Fitting a nanobody to the loops of a pentapeptide repeat protein

The site on this target, a pentapeptide repeat-containing protein from the Terrabacteria group, mixes oily and charged chemistry in a small stretch of loops. Leucines, a methionine and aromatic rings lie among lysine, arginine and aspartate. A binder has to cover the hydrophobic groups without stranding their charged neighbors away from water. All the structures and binding outcomes described here are computed, not measured.

The target sequence, which may be one domain of the protein: MTKKLKDKDLRATDFRGAYLIAADMRNTDLRAVNFIGADLRDTDFSGANLSTSMYLTQMQINSAKGDVKTLLPSHIQRPSHWIN

The starting design, a nanobody of 125 residues: DVQLVESGGGLVQPGGSLRLSCAASGRTISTDAMGWFRQAPGKAREFVVAIDSRGRTRDAVSLEGRFTISRDNAKNTVYLQINSLRPEDTAVYYCASDPSPIGSGGDADVLYDYWGQGTLVTVSS

Backbone model:
């Protein structure tokens, strides 16, 4: 069962160790969220605001989905497979 | 329809113990992660403990190990054992289910899809 969190304000949520595989997180506000150890494979961050999310790794984001509107922390490069 | 029904709440003295039950119907919870949350008057709902589908548990560190979750899959039921009760443990206790394929037992309430109505635990002061 896929988590459906689209459009939610999730600022400062503690997602440490969370299984968010294939979760729908489109258009969410994820500022100050803690993603340590979270499994983000195929999580859809299209339109999401991750700009101040804490402890995100490049590998977590590379395993996820997003688009050109996804806002990322400054240390994270937008994966090239994110189109649109 | 999926229902989670908590029971076992009541009035207890400080230092006492209480066991809460959460009976599930409408789905088999053996592959779900299950969690207990609580909400004191005027406070945000907070994580207490969780158990994943493999039986591994996670608890809120601030609760100092006084809260233990267990499951009985044959009865489709989870339990919360509360020991060394304190007045600050007074709250409505909620059972919640995370039915994801590999239930994580995470401490964020947004991860749980199904919730009970809660059972009140009052610890006399």

Residues are numbered sequentially along each chain, not by an antibody scheme. At the start, the binder meets the target through its CDR3 loop. Binder Asp98 forms a salt bridge with target Lys3, and binder Leu111 makes a backbone hydrogen bond to that lysine while resting on target Phe15. The binder's Ile102 and Val110 lie against the target's Tyr19 and Leu10, respectively, and its Asp107 sits near a like charge, target Asp14. Each design is compared with the parent, meaning the best design up to that point. Substitutions are always in the binder.

The first design carries R54D/S104P, and its predicted binding is stronger. Position 54, in CDR2, has no lasting contact with the target as either arginine or aspartate. In CDR3, Ser104 has none either, but Pro104 settles against target Gly17. Glycine leaves the backbone exposed for a compact ring to approach, and proline may also stiffen the binder's loop. The charge reversal at 54 could matter too, so the credit cannot be divided. This design becomes the parent.

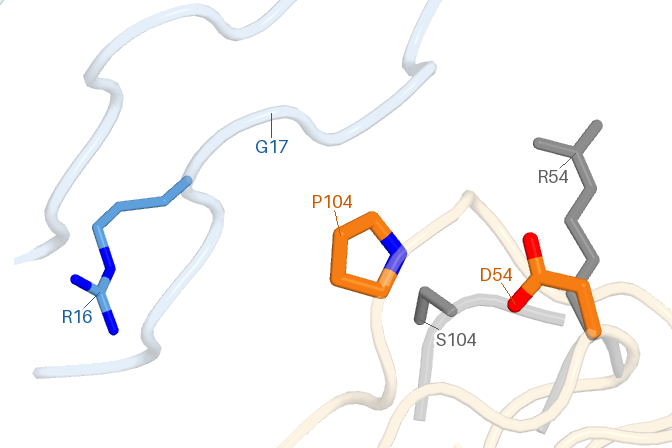
R54D/S104P near target Arg16 and Gly17, with the old binder laid onto the new pose, old side chains in gray, new ones in orange and target residues in blue. Throughout, dashed lines are the polar contacts of just the one model drawn; only those that persist from model to model count as bonds in the text.

R58K leaves predicted binding about the same. In the parent, Arg58 of CDR2 lies against target Asp14, forms a salt bridge with it and hydrogen bonds to its backbone, but also comes close to the positive charge of target Arg16. Lys58 retains only the salt bridge. Either the charge pair is what counts, or relief from Arg16 offsets the lost contacts. The parent keeps arginine.

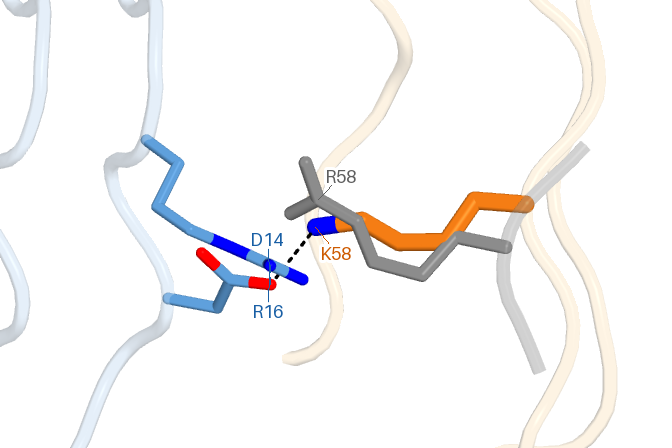
R58K beside target Asp14 and Arg16.

With R58Y/P104S, the design comes out far behind in the prediction. Tyrosine cannot supply the salt bridge to target Asp14, and the return to serine removes the proline that lay on target Gly17. No reliable bound structure emerges, so the new contacts are unknown and the loss cannot be pinned on either substitution. Both are dropped.

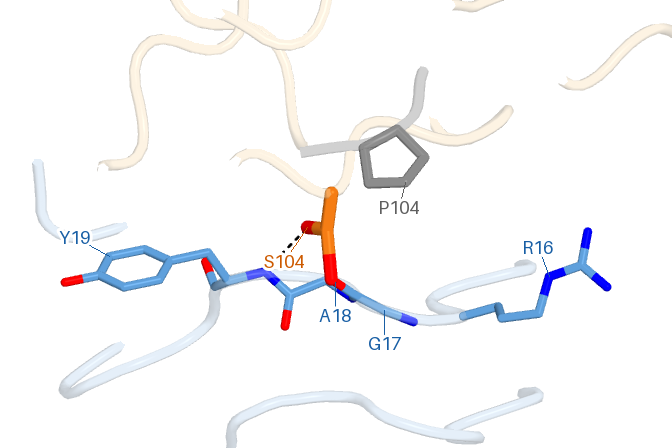
P104S with target Arg16, Gly17, Ala18 and Tyr19.

Predicted binding is weaker for R58E, and the binder's placement becomes uncertain. Glutamate puts a negative charge where arginine paired with target Asp14, in a region that already holds the binder's Asp107. Since lysine is tolerated, a reasonable inference is that another acid is unwelcome here, even with target Arg16 nearby. Arg58 stays.

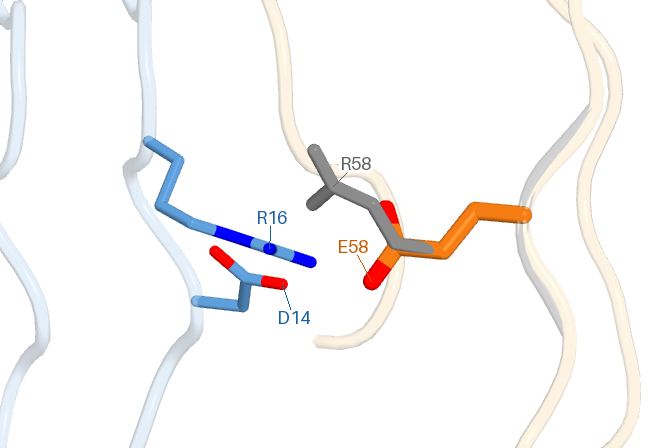
R58E near target Asp14 and Arg16, with the variant laid onto the earlier design's pose.

D98Q/L111W makes predicted binding much weaker. Both positions hold target Lys3 in the parent, Asp98 by its salt bridge and Leu111 by a backbone hydrogen bond, and the leucine also nestles against target Leu5 and Phe15. Glutamine gives up the charge, while tryptophan demands far more room than leucine. Either could explain why the model finds no convincing complex, and neither is kept.

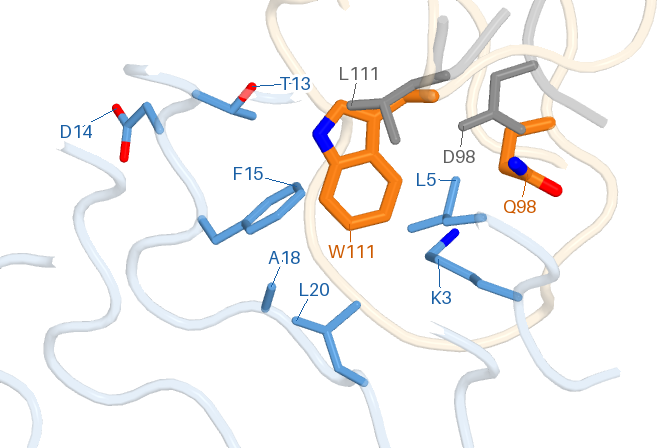
D98Q/L111W among target residues including Lys3, Leu5, Phe15 and Leu20.

The design with D107N/V110F also falls far behind in the prediction. The parent's Asp107 touches target Asp14 and hydrogen bonds to its backbone despite their matching charges, while Val110 rests on target Lys8 and Leu10. Asparagine would remove the repulsion with little change of shape, whereas phenylalanine adds a large ring where a small branched side chain fitted. Crowding is plausible, but with no dependable structure it remains a guess. The parent is unchanged.

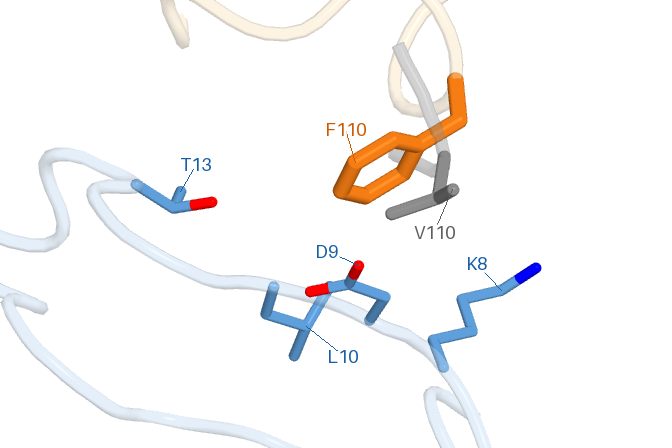
V110F with target Lys8, Asp9, Leu10 and Thr13.

Pairing the same asparagine with a different substitution, D107N/L111A, gives much weaker predicted binding and again no trustworthy placement. Alanine lacks most of the hydrocarbon that Leu111 sets against target Leu5 and Phe15, which could leave a gap. Yet this design shares Asn107 with the previous one, so the asparagine may be at fault in both. This pair is discarded too.

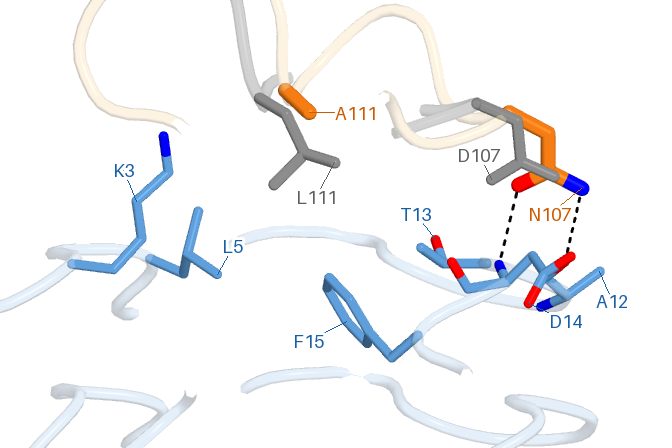
D107N/L111A among target residues including Lys3, Leu5, Asp14 and Phe15.

R58Y/D107L comes out about level with the parent in the prediction. The similar result hides a shift in how the binder sits. Tyr58 makes no stable contact, while Leu107 spreads over target Asp14 and Arg16. Binder Pro104 gains contact with target Tyr19, and Ala108 and Val110 with target Phe15. In exchange, binder Ser100 loses a backbone hydrogen bond to target Lys3, and Ile102 leaves Lys3 and Phe15. The salt bridge from 58 is evidently dispensable in this arrangement, perhaps because new packing replaces it and position 107 no longer repels Asp14. The design is not adopted.

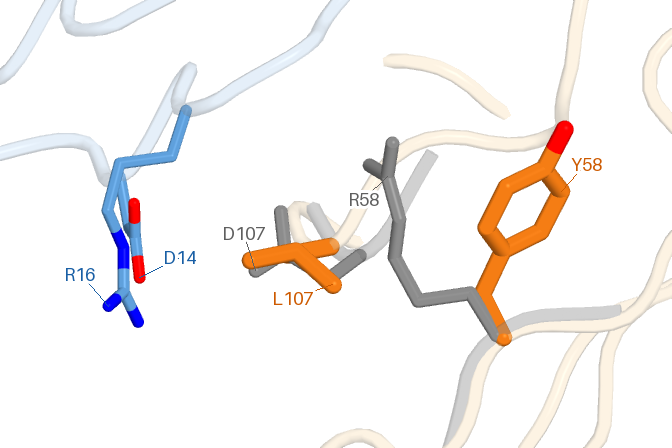
R58Y/D107L near target Asp14 and Arg16, with the old binder laid onto the new pose.

D107Y, on its own, comes out ahead in the prediction. Where aspartate placed a negative charge beside target Asp14, tyrosine lies across both Asp14 and Arg16. A broad, uncharged ring suits such a pair, since it can cover the carbon parts of their side chains, and aromatic rings often associate favorably with arginine. The binder shifts, bringing its Ile102 onto target Tyr19 and its Ala108 and Val110 onto target Phe15. Binder Arg58 gives up its packing and salt bridge with Asp14, but also escapes the like charge of Arg16. The gain probably reflects this whole rearrangement. Tyr107 is carried forward in the new parent.

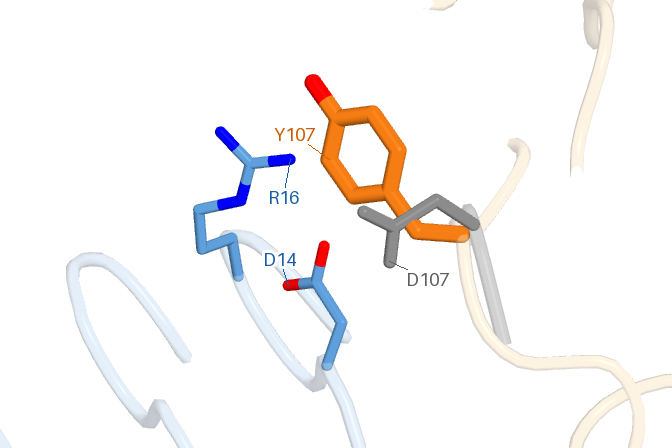
D107Y at target Asp14 and Arg16, with the old binder laid onto the new pose.

Predicted binding hardly changes with S100A. Ser100 only grazes target Lys3 in this parent, and Ala100 leans on target Met1 instead. Trading a marginal contact for a small hydrophobic one appears to be an even exchange, and the serine remains.

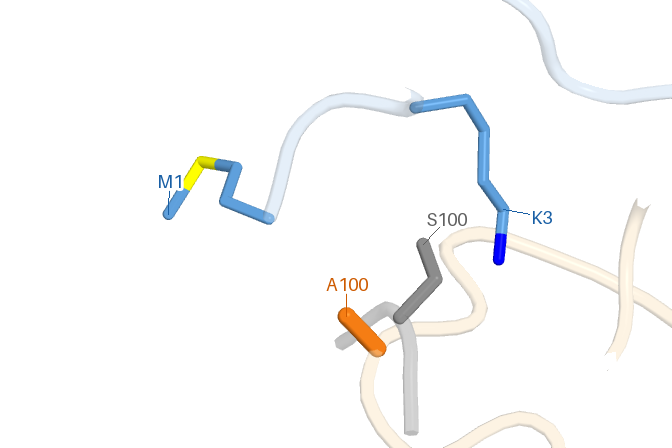
S100A beside target Met1 and Lys3.

I102L/A108Y leads to much weaker predicted binding. In the parent, Ile102 sits on target Tyr19 and Ala108 on target Phe15. Leucine has the same size as isoleucine but branches differently, and tyrosine puts a whole ring where only a methyl group met the target. The second looks more disruptive, though the substitutions are not separated and the complex cannot be modelled with confidence. Neither goes forward.

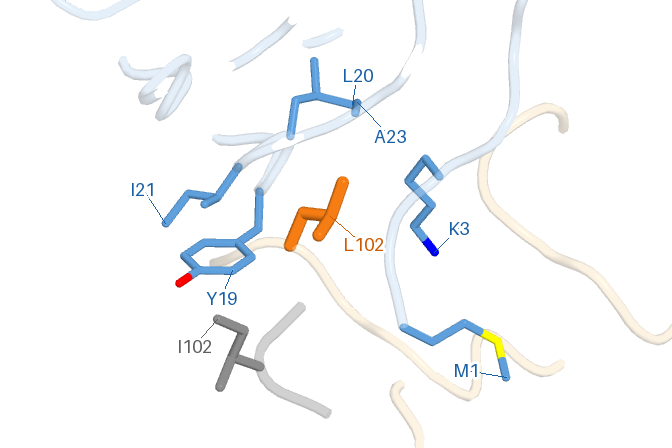
I102L near target residues including Lys3, Tyr19 and Leu20, with the variant laid onto the earlier design's pose.

Y107V comes out behind in the prediction. Valine still meets target Asp14 but no longer reaches Arg16. It is uncharged, like tyrosine, so the comparison suggests that reach matters at this position in addition to the absence of a negative charge. The parent retains Tyr107.

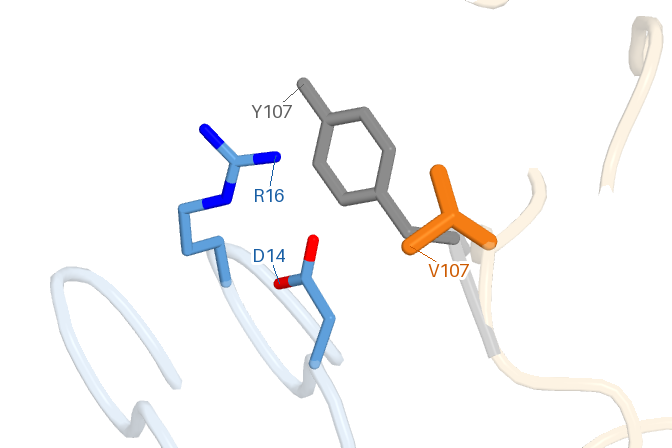
Y107V beside target Asp14 and Arg16.

For L111Y, predicted binding is far weaker, and no well-defined complex is found. The parent's Leu111 fits against target Phe15 and Ala18 while its backbone hydrogen bonds to target Lys3. This time the substitution stands alone, so the loss belongs to position 111. A longer, rigid ring with a polar tip probably cannot fit the hydrophobic space that leucine occupies. That reading agrees with the earlier tryptophan design, and the leucine stays.

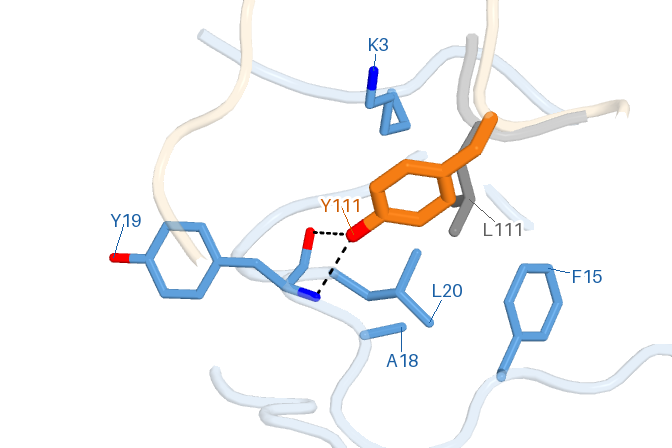
L111Y with target Lys3, Phe15, Ala18, Tyr19 and Leu20.

G103S/D113E puts the design far ahead in the prediction. The local changes are modest. Ser103 brushes target Tyr19 just as glycine did, while Glu113, one carbon longer than aspartate, turns a glancing contact with target Met1 into proper packing. Elsewhere, binder Ser100 gains a hydrogen bond to target Lys3, and binder Leu111 reaches target Leu20 while losing its backbone hydrogen bond to Lys3. Serine may restrict a flexible loop and glutamate may help seat it, but their contributions cannot be told apart. Both pass into the new parent.

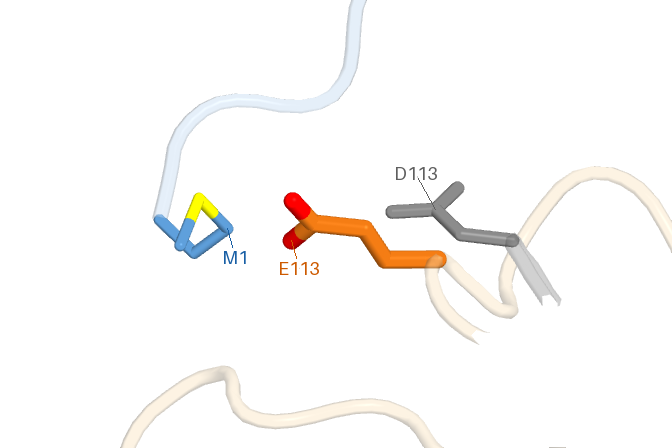
D113E beside target Met1.

P104I makes no appreciable difference to predicted binding. By now Pro104 only skims target Gly17 and Tyr19, and isoleucine makes fuller contact with Gly17. The extra contact brings no net gain, which suggests that this parent does not depend on proline's rigidity at 104, or that packing compensates for it. Proline is retained.

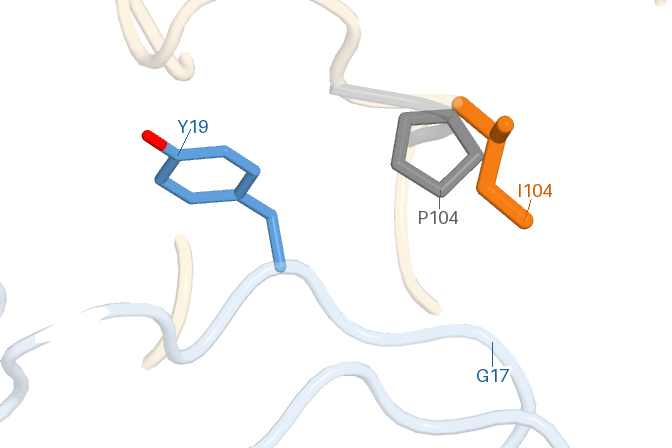
P104I near target Gly17 and Tyr19.

With Y107T, predicted binding is weaker. Threonine hydrogen bonds to target Asp14, but the ring's packing across Asp14 and Arg16 is gone. Binder Pro104 moves onto target Gly17, and binder Leu111 loses target Leu20. As with valine, a short side chain seems unable to replace the ring's coverage, even when it offers a hydrogen bond. Tyrosine stays in place.

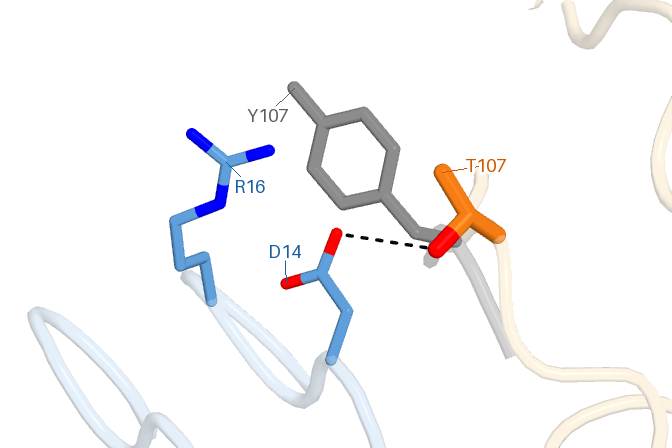
Y107T beside target Asp14 and Arg16.

The S103N design falls behind in the prediction. Asparagine has the same faint contact with target Tyr19 that serine has, so the contacts do not explain the loss. The larger side chain may be less compatible with the loop's shape. The parent keeps Ser103.

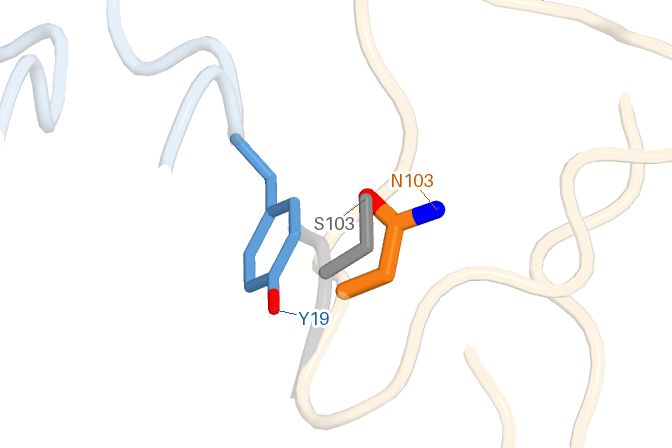
S103N near target Tyr19.

Much weaker predicted binding follows S103L/Y114F. Leu103 loses even the light touch on target Tyr19, and position 114 makes no consistent target contact with either ring. Binder Leu111 recovers its backbone hydrogen bond to target Lys3 but leaves target Leu20, while binder Pro99 and Ser100 come away from target Met1 and Tyr19, respectively. Alongside the asparagine result, this hints that bulk at 103 unsettles the loop, although removing the hydroxyl at 114 may contribute. Both substitutions are set aside.

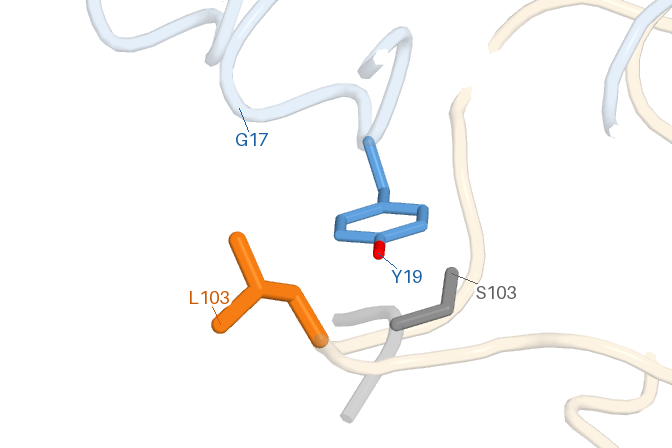
S103L near target Gly17 and Tyr19.

P99T is roughly even with the parent in the prediction. Pro99 rests against target Met1, whereas Thr99 hydrogen bonds to that residue's backbone. The two ways of engaging the start of the target chain seem comparable, and the parent keeps its proline.

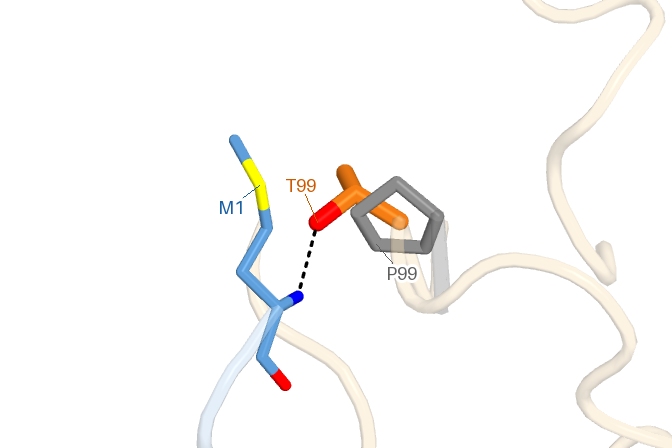
P99T beside target Met1.

The best design overall is therefore the one made by G103S/D113E, which carries R54D/G103S/S104P/D107Y/D113E relative to the start. Its predicted binding is far stronger than the starting design's, and its interface is modelled with confidence.

The final sequence: DVQLVESGGGLVQPGGSLRLSCAASGRTISTDAMGWFRQAPGKAREFVVAIDSDGRTRDAVSLEGRFTISRDNAKNTVYLQINSLRPEDTAVYYCASDPSPISPGGYADVLYEYWGQGTLVTVSS

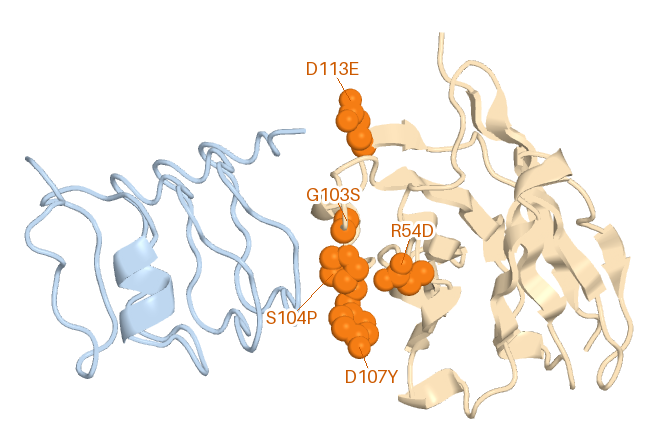
The whole final complex, with the target in pale blue, the binder in pale orange and the side chains that differ from the start as orange spheres.

The predictions favor a binder that engages this site through CDR3, with closely fitted hydrophobic side chains at the center. Binder Leu111 lies against the target's Lys3, Phe15, Ala18 and Leu20, Val110 against its Leu5, Leu10 and Phe15, and Ala108 against its Phe15. Aromatic replacements at these positions are best avoided. The evidence is direct for tyrosine at 111 and comes from paired substitutions at 108 and 110. Position 107 is where a ring is favored: tyrosine spans target Asp14 and Arg16, and is predicted to do better than aspartate, valine or threonine.

Around that center, the favored design holds target Lys3 with a salt bridge from Asp98 and a hydrogen bond from Ser100. It covers target Met1 with Pro99 and Glu113, and target Tyr19 with Ser100 and Pro101. The predictions favor a small residue at 103, with serine there and glutamate at 113 best kept as a pair, and they disfavor glutamate at 58, at least while 107 is acidic. Positions 99, 100 and 104 each tolerate an alternative in the parent tested, but a new contact there is not enough by itself to strengthen predicted binding.